# Designing a minibinder for a DUF4268 protein

The target is a DUF4268 domain-containing protein from Crocinitomicaceae.

Target sequence: MLSKEEKKNLRIEFWNKLEKQLENITNPHGSKVKWMNYNTSVKHLYFRMEADEEGARLCIDLQFPDDGIRSLYWEQFLEFNNILTEKFKDLIWIESFEHTNGKTVSRISVSKDGCHLWNRDDWDKMHLFLKINFKKLDEFWTEFGEVFVNLK

Starting binder: MTEIERRVEELYAEFKRLAEELRGNPKARDYARKVGLIRRSNPKPSPRLIGILEFFIEQLRKLQ

Predicted complex (target, then binder):
């Protein structure tokens, strides 16, 4: 059984190792990308990586305070569903859920199951999954991100 | 054909005309490539798709 401190240290190591693997990967135009804090250029629209006991996930999170604006961006992503489905297998679309901070969030994600953050033997698979999919998401955003930037 | 379907086809046609006029401009060729990706994906006609196509037409008009 892992202590709280051991879990904290494993989480830090997991993300630090991934950050080093991503450090020199550029976008399709050759520009540097802050993979660990991705700039979508749209406030309240975030690309996030998650890893835990359930697996690894790459998420598009819509956290707009105004429900109408959040819905507008959700519908904009739906217009690209066919393009997104070509890039990502088995996308999960959750139109709304309540985050622990009380905010309503819309999420589009791709997941790798059957791997576990506390098992170092799973880390290579989880890192590869996250790298491959975040590069695909960055490709999508490089192509179509400006369609979202001044949507409203 | 519905009103939305007709409008989407009109916007594709207008985009194509502008892109052809501007084919010497590398930015216009890039926008044409992006709209081509959208069209080949065959999205359902919708007010949202109309807005997306209007955005790309506006980008071409800025290059004129």
């Amino acid at each position: 059984m892992l202590s709280k401190e051991e879990k904290k240290n494993l989480r830090i190591e997991f993300w630090n190792k991934l950050e080093k693997q991503l450090e020199n990967i550029t976008n399709p135009h050759g520009s540097k990308v802050k993979w660990m804090n991705y700039n979508t250029s749209v406030k309240h629209l975030y690309f996030r990586m998650e890893a835990d006991e359930e697996g690894a996930r790459l998420c598009i999170d819509l956290q707009f305070p105004d429900d109408g604006i959040r819905s507008l961006y959700w519908e904009q992503f739906l217009e690209f569903n066919n393009i997104l489905t070509e890039k990502f297998k088995d996308l999960i679309w959750i139109e709304s859920f309540e985050h622990t901070n009380g905010k309503t969030v819309s999420r589009i994600s791709v997941s790798k199951d059957g791997c576990h953050l506390w098992n170092r033997d799973d880390w290579d698979k989880m890192h590869l999954f996250l790298k491959i999919n975040f590069k695909k998401l960055d490709e999508f955003w490089t192509e179509f991100g400006e369609v979202f930037v001044n949507l409203k | 054909m519905t009103e939305i379907e007709r409008r989407v086809e009109e916007l594709y046609a207008e985009f194509k005309r502008l892109a052809e006029e501007l084919r010497g401009n590398p930015k216009a060729r890039d926008y044409a490539r992006k709209v081509g990706l959208i069209r080949r994906s065959n999205p359902k006609p919708s007010p949202r798709l109309i807005g997306i196509l209007e955005f790309f037409i506006e980008q071409l008009r800025k290059l004129q």

Every structure and outcome here is a computed prediction, with no laboratory measurement behind it.

## 1. Y31W

In helix 2, the binder's Y31 hydrogen-bonds to target E146. Does Y31W compromise binding relative to the starting design?

Prediction: Yes, it compromises it. Tryptophan only grazes E146, probably because it lacks the hydroxyl that reached the carboxylate. Y31 stays.

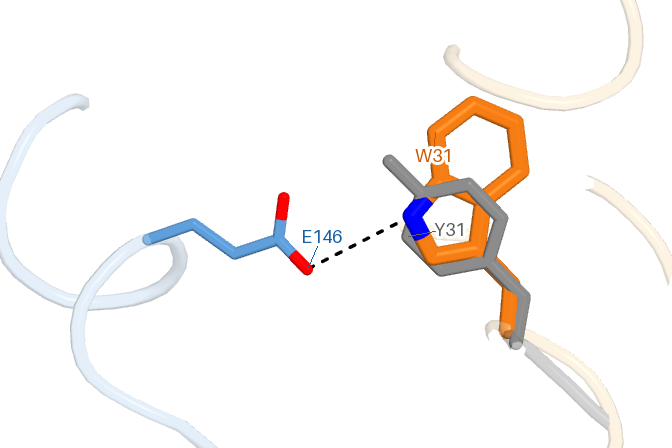
Y31W beside target E146, with the old side chain gray, the new one orange and target residues blue. These views use one predicted model apiece and draw its polar contacts as dashes; only those that persist from model to model count as bonds in the text.

## 2. G51F

The binder's G51, in helix 3, makes no lasting target contact. Is G51F a neutral change as far as binding goes?

Prediction: No, it's beneficial. The ring rests against target L151, likely covering a hydrophobic surface that glycine leaves bare. This candidate becomes the running best.

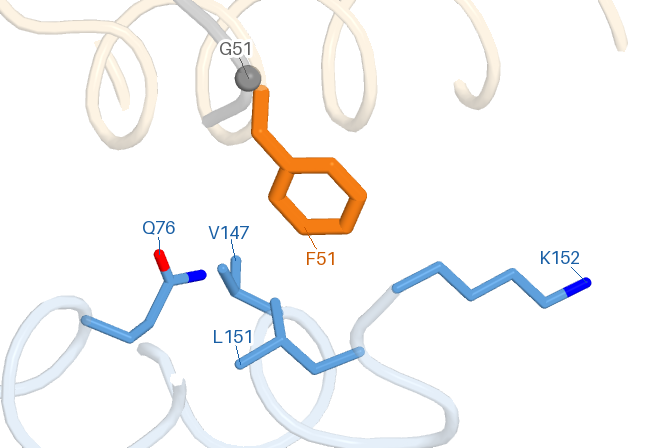
G51F with target Q76, V147, L151 and K152.

## 3. P43Y

The binder's loop residue P43 brushes target E79. Should P43Y be considered a gain-of-binding variant?

Prediction: No, it loses binding. Tyrosine merely skims target N82, although binder K34 gains contact with target F144. The loop may miss proline's rigidity, and P43 stays.

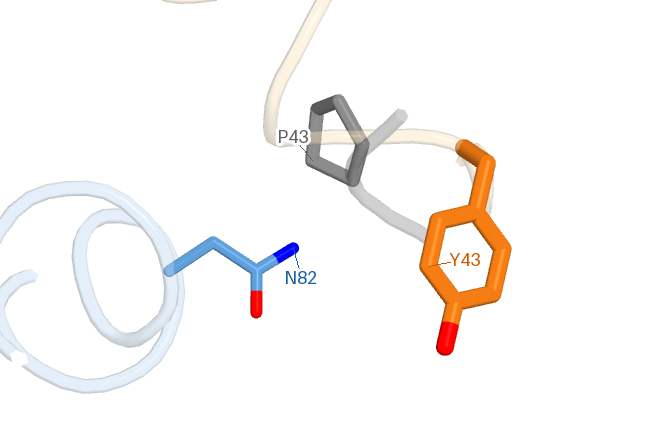
P43Y near target N82, with the old binder laid onto the new pose.

## 4. S46F

In the same binder loop, S46 hydrogen-bonds to target E79. Does S46F compromise binding relative to the running best?

Prediction: Yes, severely. No reliable bound arrangement emerges, so the new contacts are uncertain. A bulky ring unable to replace serine's hydrogen bond plausibly fits poorly here. S46 stays.

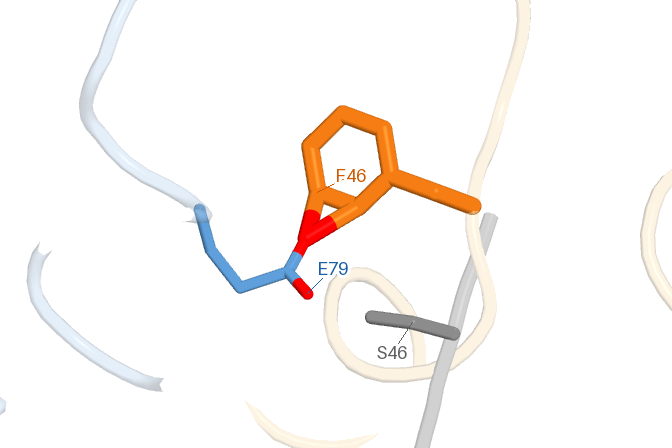
S46F with target E79.

## 5. L37P

The binder's L37, in helix 2, lies against target F144. Is L37P neutral for binding?

Prediction: No, it's highly detrimental. The binder shifts, and proline meets target N82 instead. Binder K34 loses hold of target E143, K27 and Y31 engage it, and R33 trades it for target E86. Proline probably distorts the helix while removing a hydrophobic contact. L37 stays.

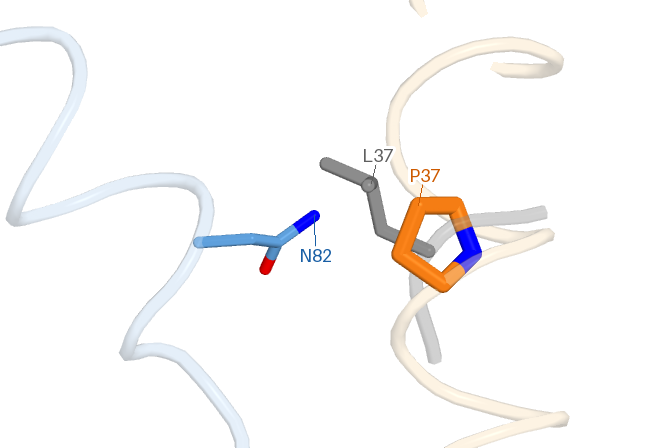
L37P near target N82, with the old binder laid onto the new pose.

## 6. F56Y

In helix 3, the binder's F56 packs against target V147. Should F56Y count as a gain-of-binding variant?

Prediction: Yes, it gains substantially. Tyrosine keeps V147 and both touches and hydrogen-bonds to target E146, while binder K34 picks up target F144. The hydroxyl seems to add a polar anchor without sacrificing the ring's packing. F56Y joins G51F in the running best.

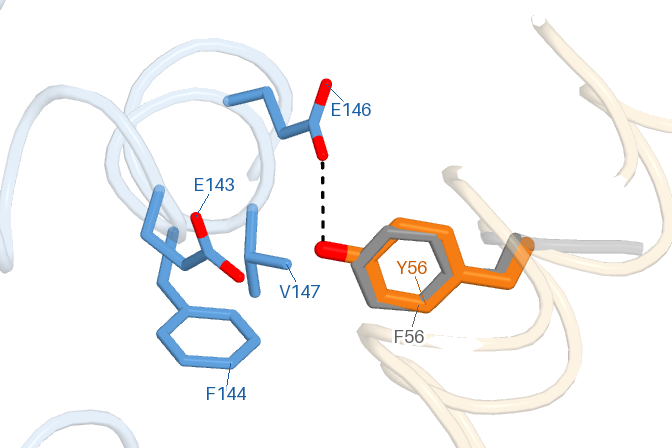
F56Y with target E143, F144, E146 and V147.

## 7. K34R

The binder's K34, in helix 2, hydrogen-bonds to the backbone of target E143, packs against E143 and F144, and forms a salt bridge with E146. Does K34R compromise binding?

Prediction: Yes, it does. Arginine preserves those contacts, but binder Y56 loses its hydrogen bond and packing with E146. The larger charged group may crowd out the tyrosine. K34 stays.

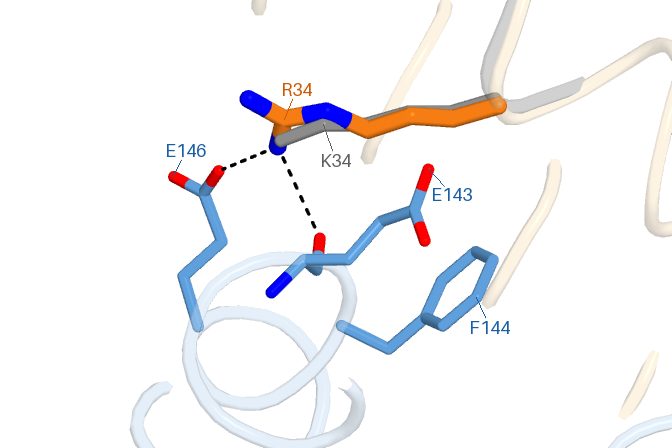
K34R with target E143, F144 and E146.

## 8. R48N

In helix 3, the binder's R48 lies along target L72, E75, Q76 and E79. Is R48N a neutral change?

Prediction: No, it improves binding. Asparagine still touches E75 and E79, and hydrogen-bonds to Q76 and the L72 backbone. Binder F51 also reaches target N150. Even among acidic neighbors, a short, well-placed amide appears more useful than a positive charge. R48N is carried forward.

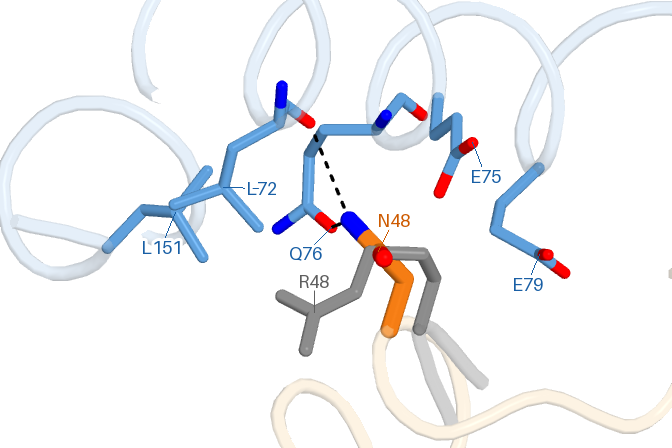
R48N with target L72, E75, Q76, E79 and L151.

## 9. L49E

The binder's L49, in helix 3, has only glancing contact with target E79. Is L49E a gain-of-binding variant?

Prediction: No, it loses binding, even though binder S41 gains contacts with target E79, F80 and N81. The new glutamate sits near E79, so repulsion may contribute. L49 stays.

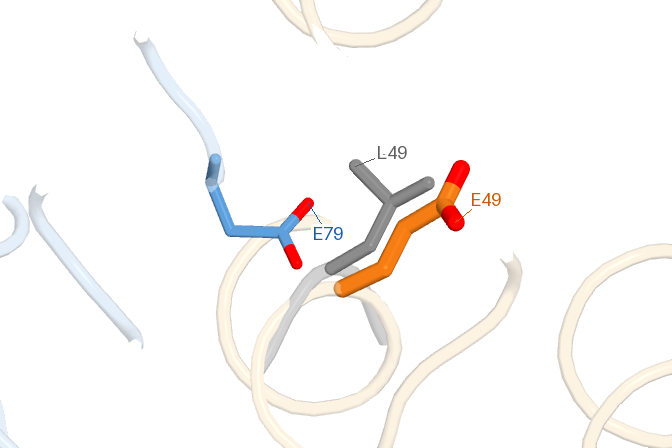
L49E with target E79.

## 10. L49Q

Binder L49, at the edge of target E79, now receives an uncharged amide. Does L49Q compromise binding?

Prediction: Yes, it weakens it. Glutamine hydrogen-bonds to E79, and binder S41 gains E79 and F80. However, binder L37 loses target F144, binder I52 loses target F80 and V147, and binder D30 approaches the like-charged target E143. Since both polar replacements fare worse, leucine may help maintain the binder's own packing. It stays.

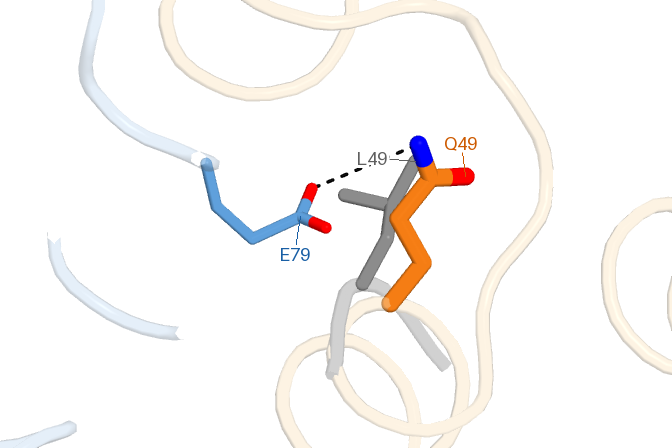
L49Q with target E79.

## 11. S41N

In helix 2, the binder's S41 touches target I83 and hydrogen-bonds through its backbone to target N82. Is S41N neutral for binding?

Prediction: Yes, about neutral. Asparagine retains these contacts and packs against N82. Binder L37 reaches I83, and the backbone of binder K44 bonds to target E79, without evident benefit. A backbone hydrogen bond plausibly tolerates either small polar side chain. S41 stays.

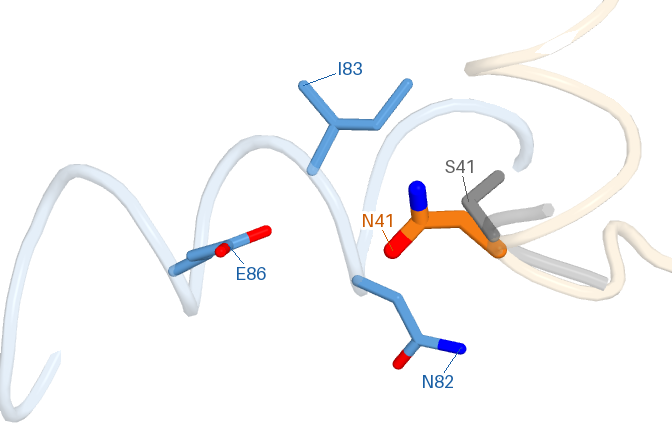
S41N with target N82, I83 and E86.

## 12. S46K

The binder's loop residue S46 still hydrogen-bonds to target E79. Should S46K be considered a gain-of-binding variant?

Prediction: No, it loses binding. Lysine rests on E79 without a hydrogen bond or salt bridge. Binder L37 and N42 gain contacts, but binder F51 leaves target V147 and N150. As with phenylalanine, replacing the compact hydroxyl seems costly. S46 stays.

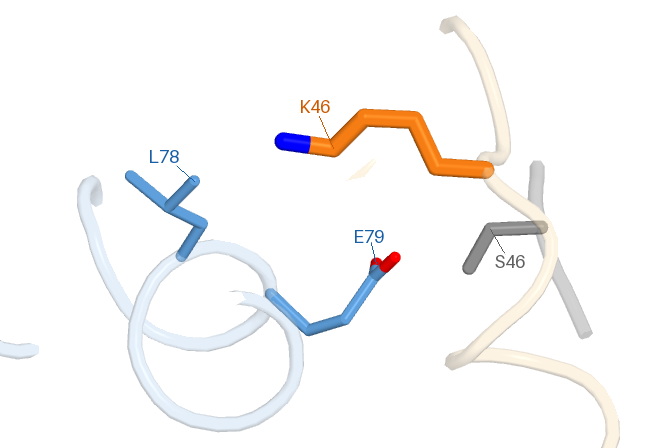
S46K with target L78 and E79.

## 13. F55Y

In helix 3, the binder's F55 covers target E146, V147 and N150. Does F55Y compromise binding?

Prediction: No, it roughly matches the running best. Tyrosine keeps the packing and adds a hydrogen bond to E146, which may offer little because binder K34 and Y56 already engage that carboxylate. F55 stays.

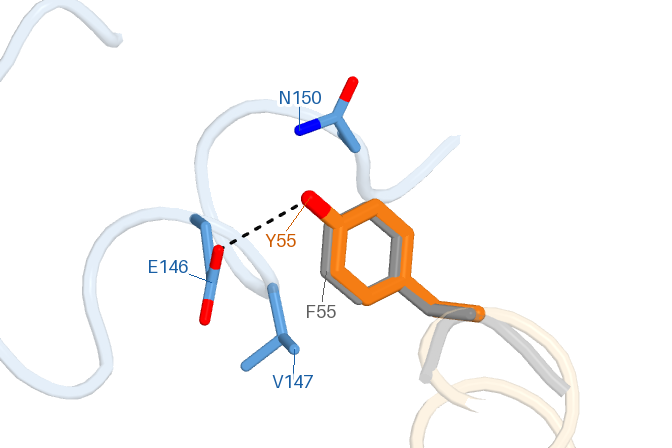
F55Y with target E146, V147 and N150.

## 14. F51Y

The binder's F51, in helix 3, now contacts target V147, N150 and L151. Is F51Y neutral as far as binding goes?

Prediction: Yes, essentially neutral. Tyrosine retains only L151, and binder F55 loses N150. This suggests that a ring against L151 is what matters most here. F51 stays.

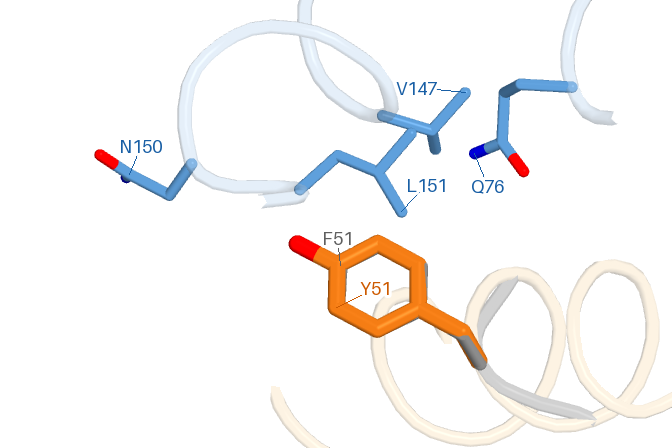
F51Y with target Q76, V147, N150 and L151.

## 15. K44H

The binder's loop residue K44 scarcely reaches target E79. Is K44H a gain-of-binding variant?

Prediction: No, it loses binding. Histidine is just as peripheral, so the contacts don't explain the drop, though losing positive charge near an acidic surface might. K44 stays.

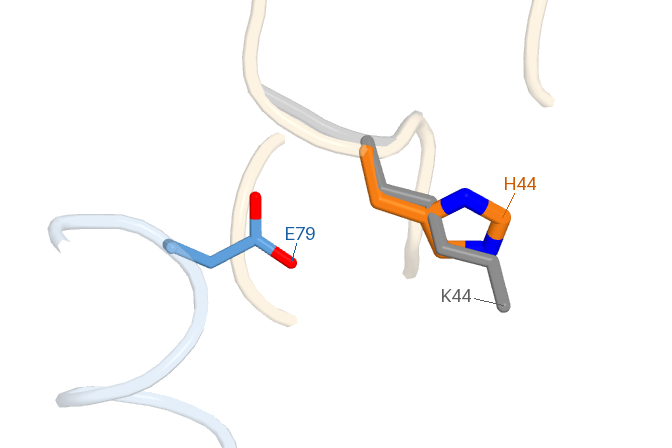
K44H with target E79.

## 16. N48Y

The binder's N48, in helix 3, hydrogen-bonds to target Q76 and the L72 backbone, and touches E75 and E79. Does N48Y compromise binding?

Prediction: Yes, it compromises it. Tyrosine packs against L72, E75 and E79 but loses the hydrogen bonds, and binder Y56 stops packing against target E146. As with arginine, bulk seems a poor exchange for asparagine's bonding. N48 stays.

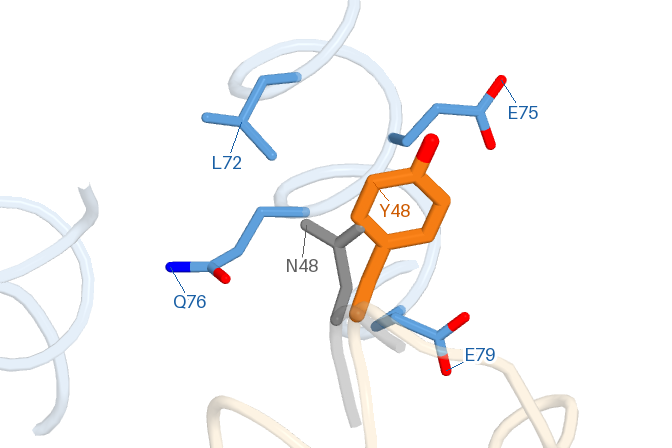
N48Y with target L72, E75, Q76 and E79.

## What does this target want from a binder?

The best design carries R48N+G51F+F56Y. It is predicted to bind far better than the start, with a confidently modelled interface.

Final binder: MTEIERRVEELYAEFKRLAEELRGNPKARDYARKVGLIRRSNPKPSPNLIFILEFYIEQLRKLQ

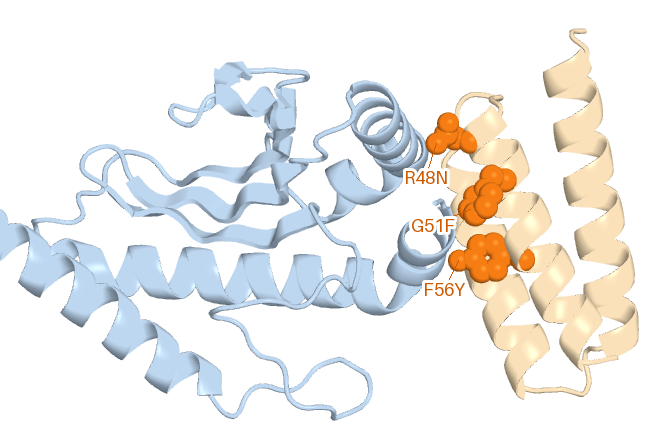
The final complex, with the target pale blue, the binder pale orange and side chains that differ from the start as orange spheres.

The predictions favor a hydrophobic center: binder L37, I38 and I52 over the target's F80, F144 and V147, with aromatic rings at binder positions 51 and 55 extending toward N150 and L151. Either phenylalanine or tyrosine serves at those two positions.

Around this center, they favor precisely placed polar groups. Binder Y56 and Y31 suit target E146, while binder R33 and K34 pair with target E143 and E146, respectively. Binder N48 bonds to target L72 and Q76, and binder S46 to target E79. Serine or asparagine fits binder position 41, beside target N82 and I83.

In the binder, the predictions argue against proline at 37, bulky residues at 46 or 48, polar replacements for L49, tryptophan at 31 and arginine at 34. They also favor keeping P43 and K44. An added hydrogen bond appears to help only when it meets an unfilled need and leaves the neighboring packing intact.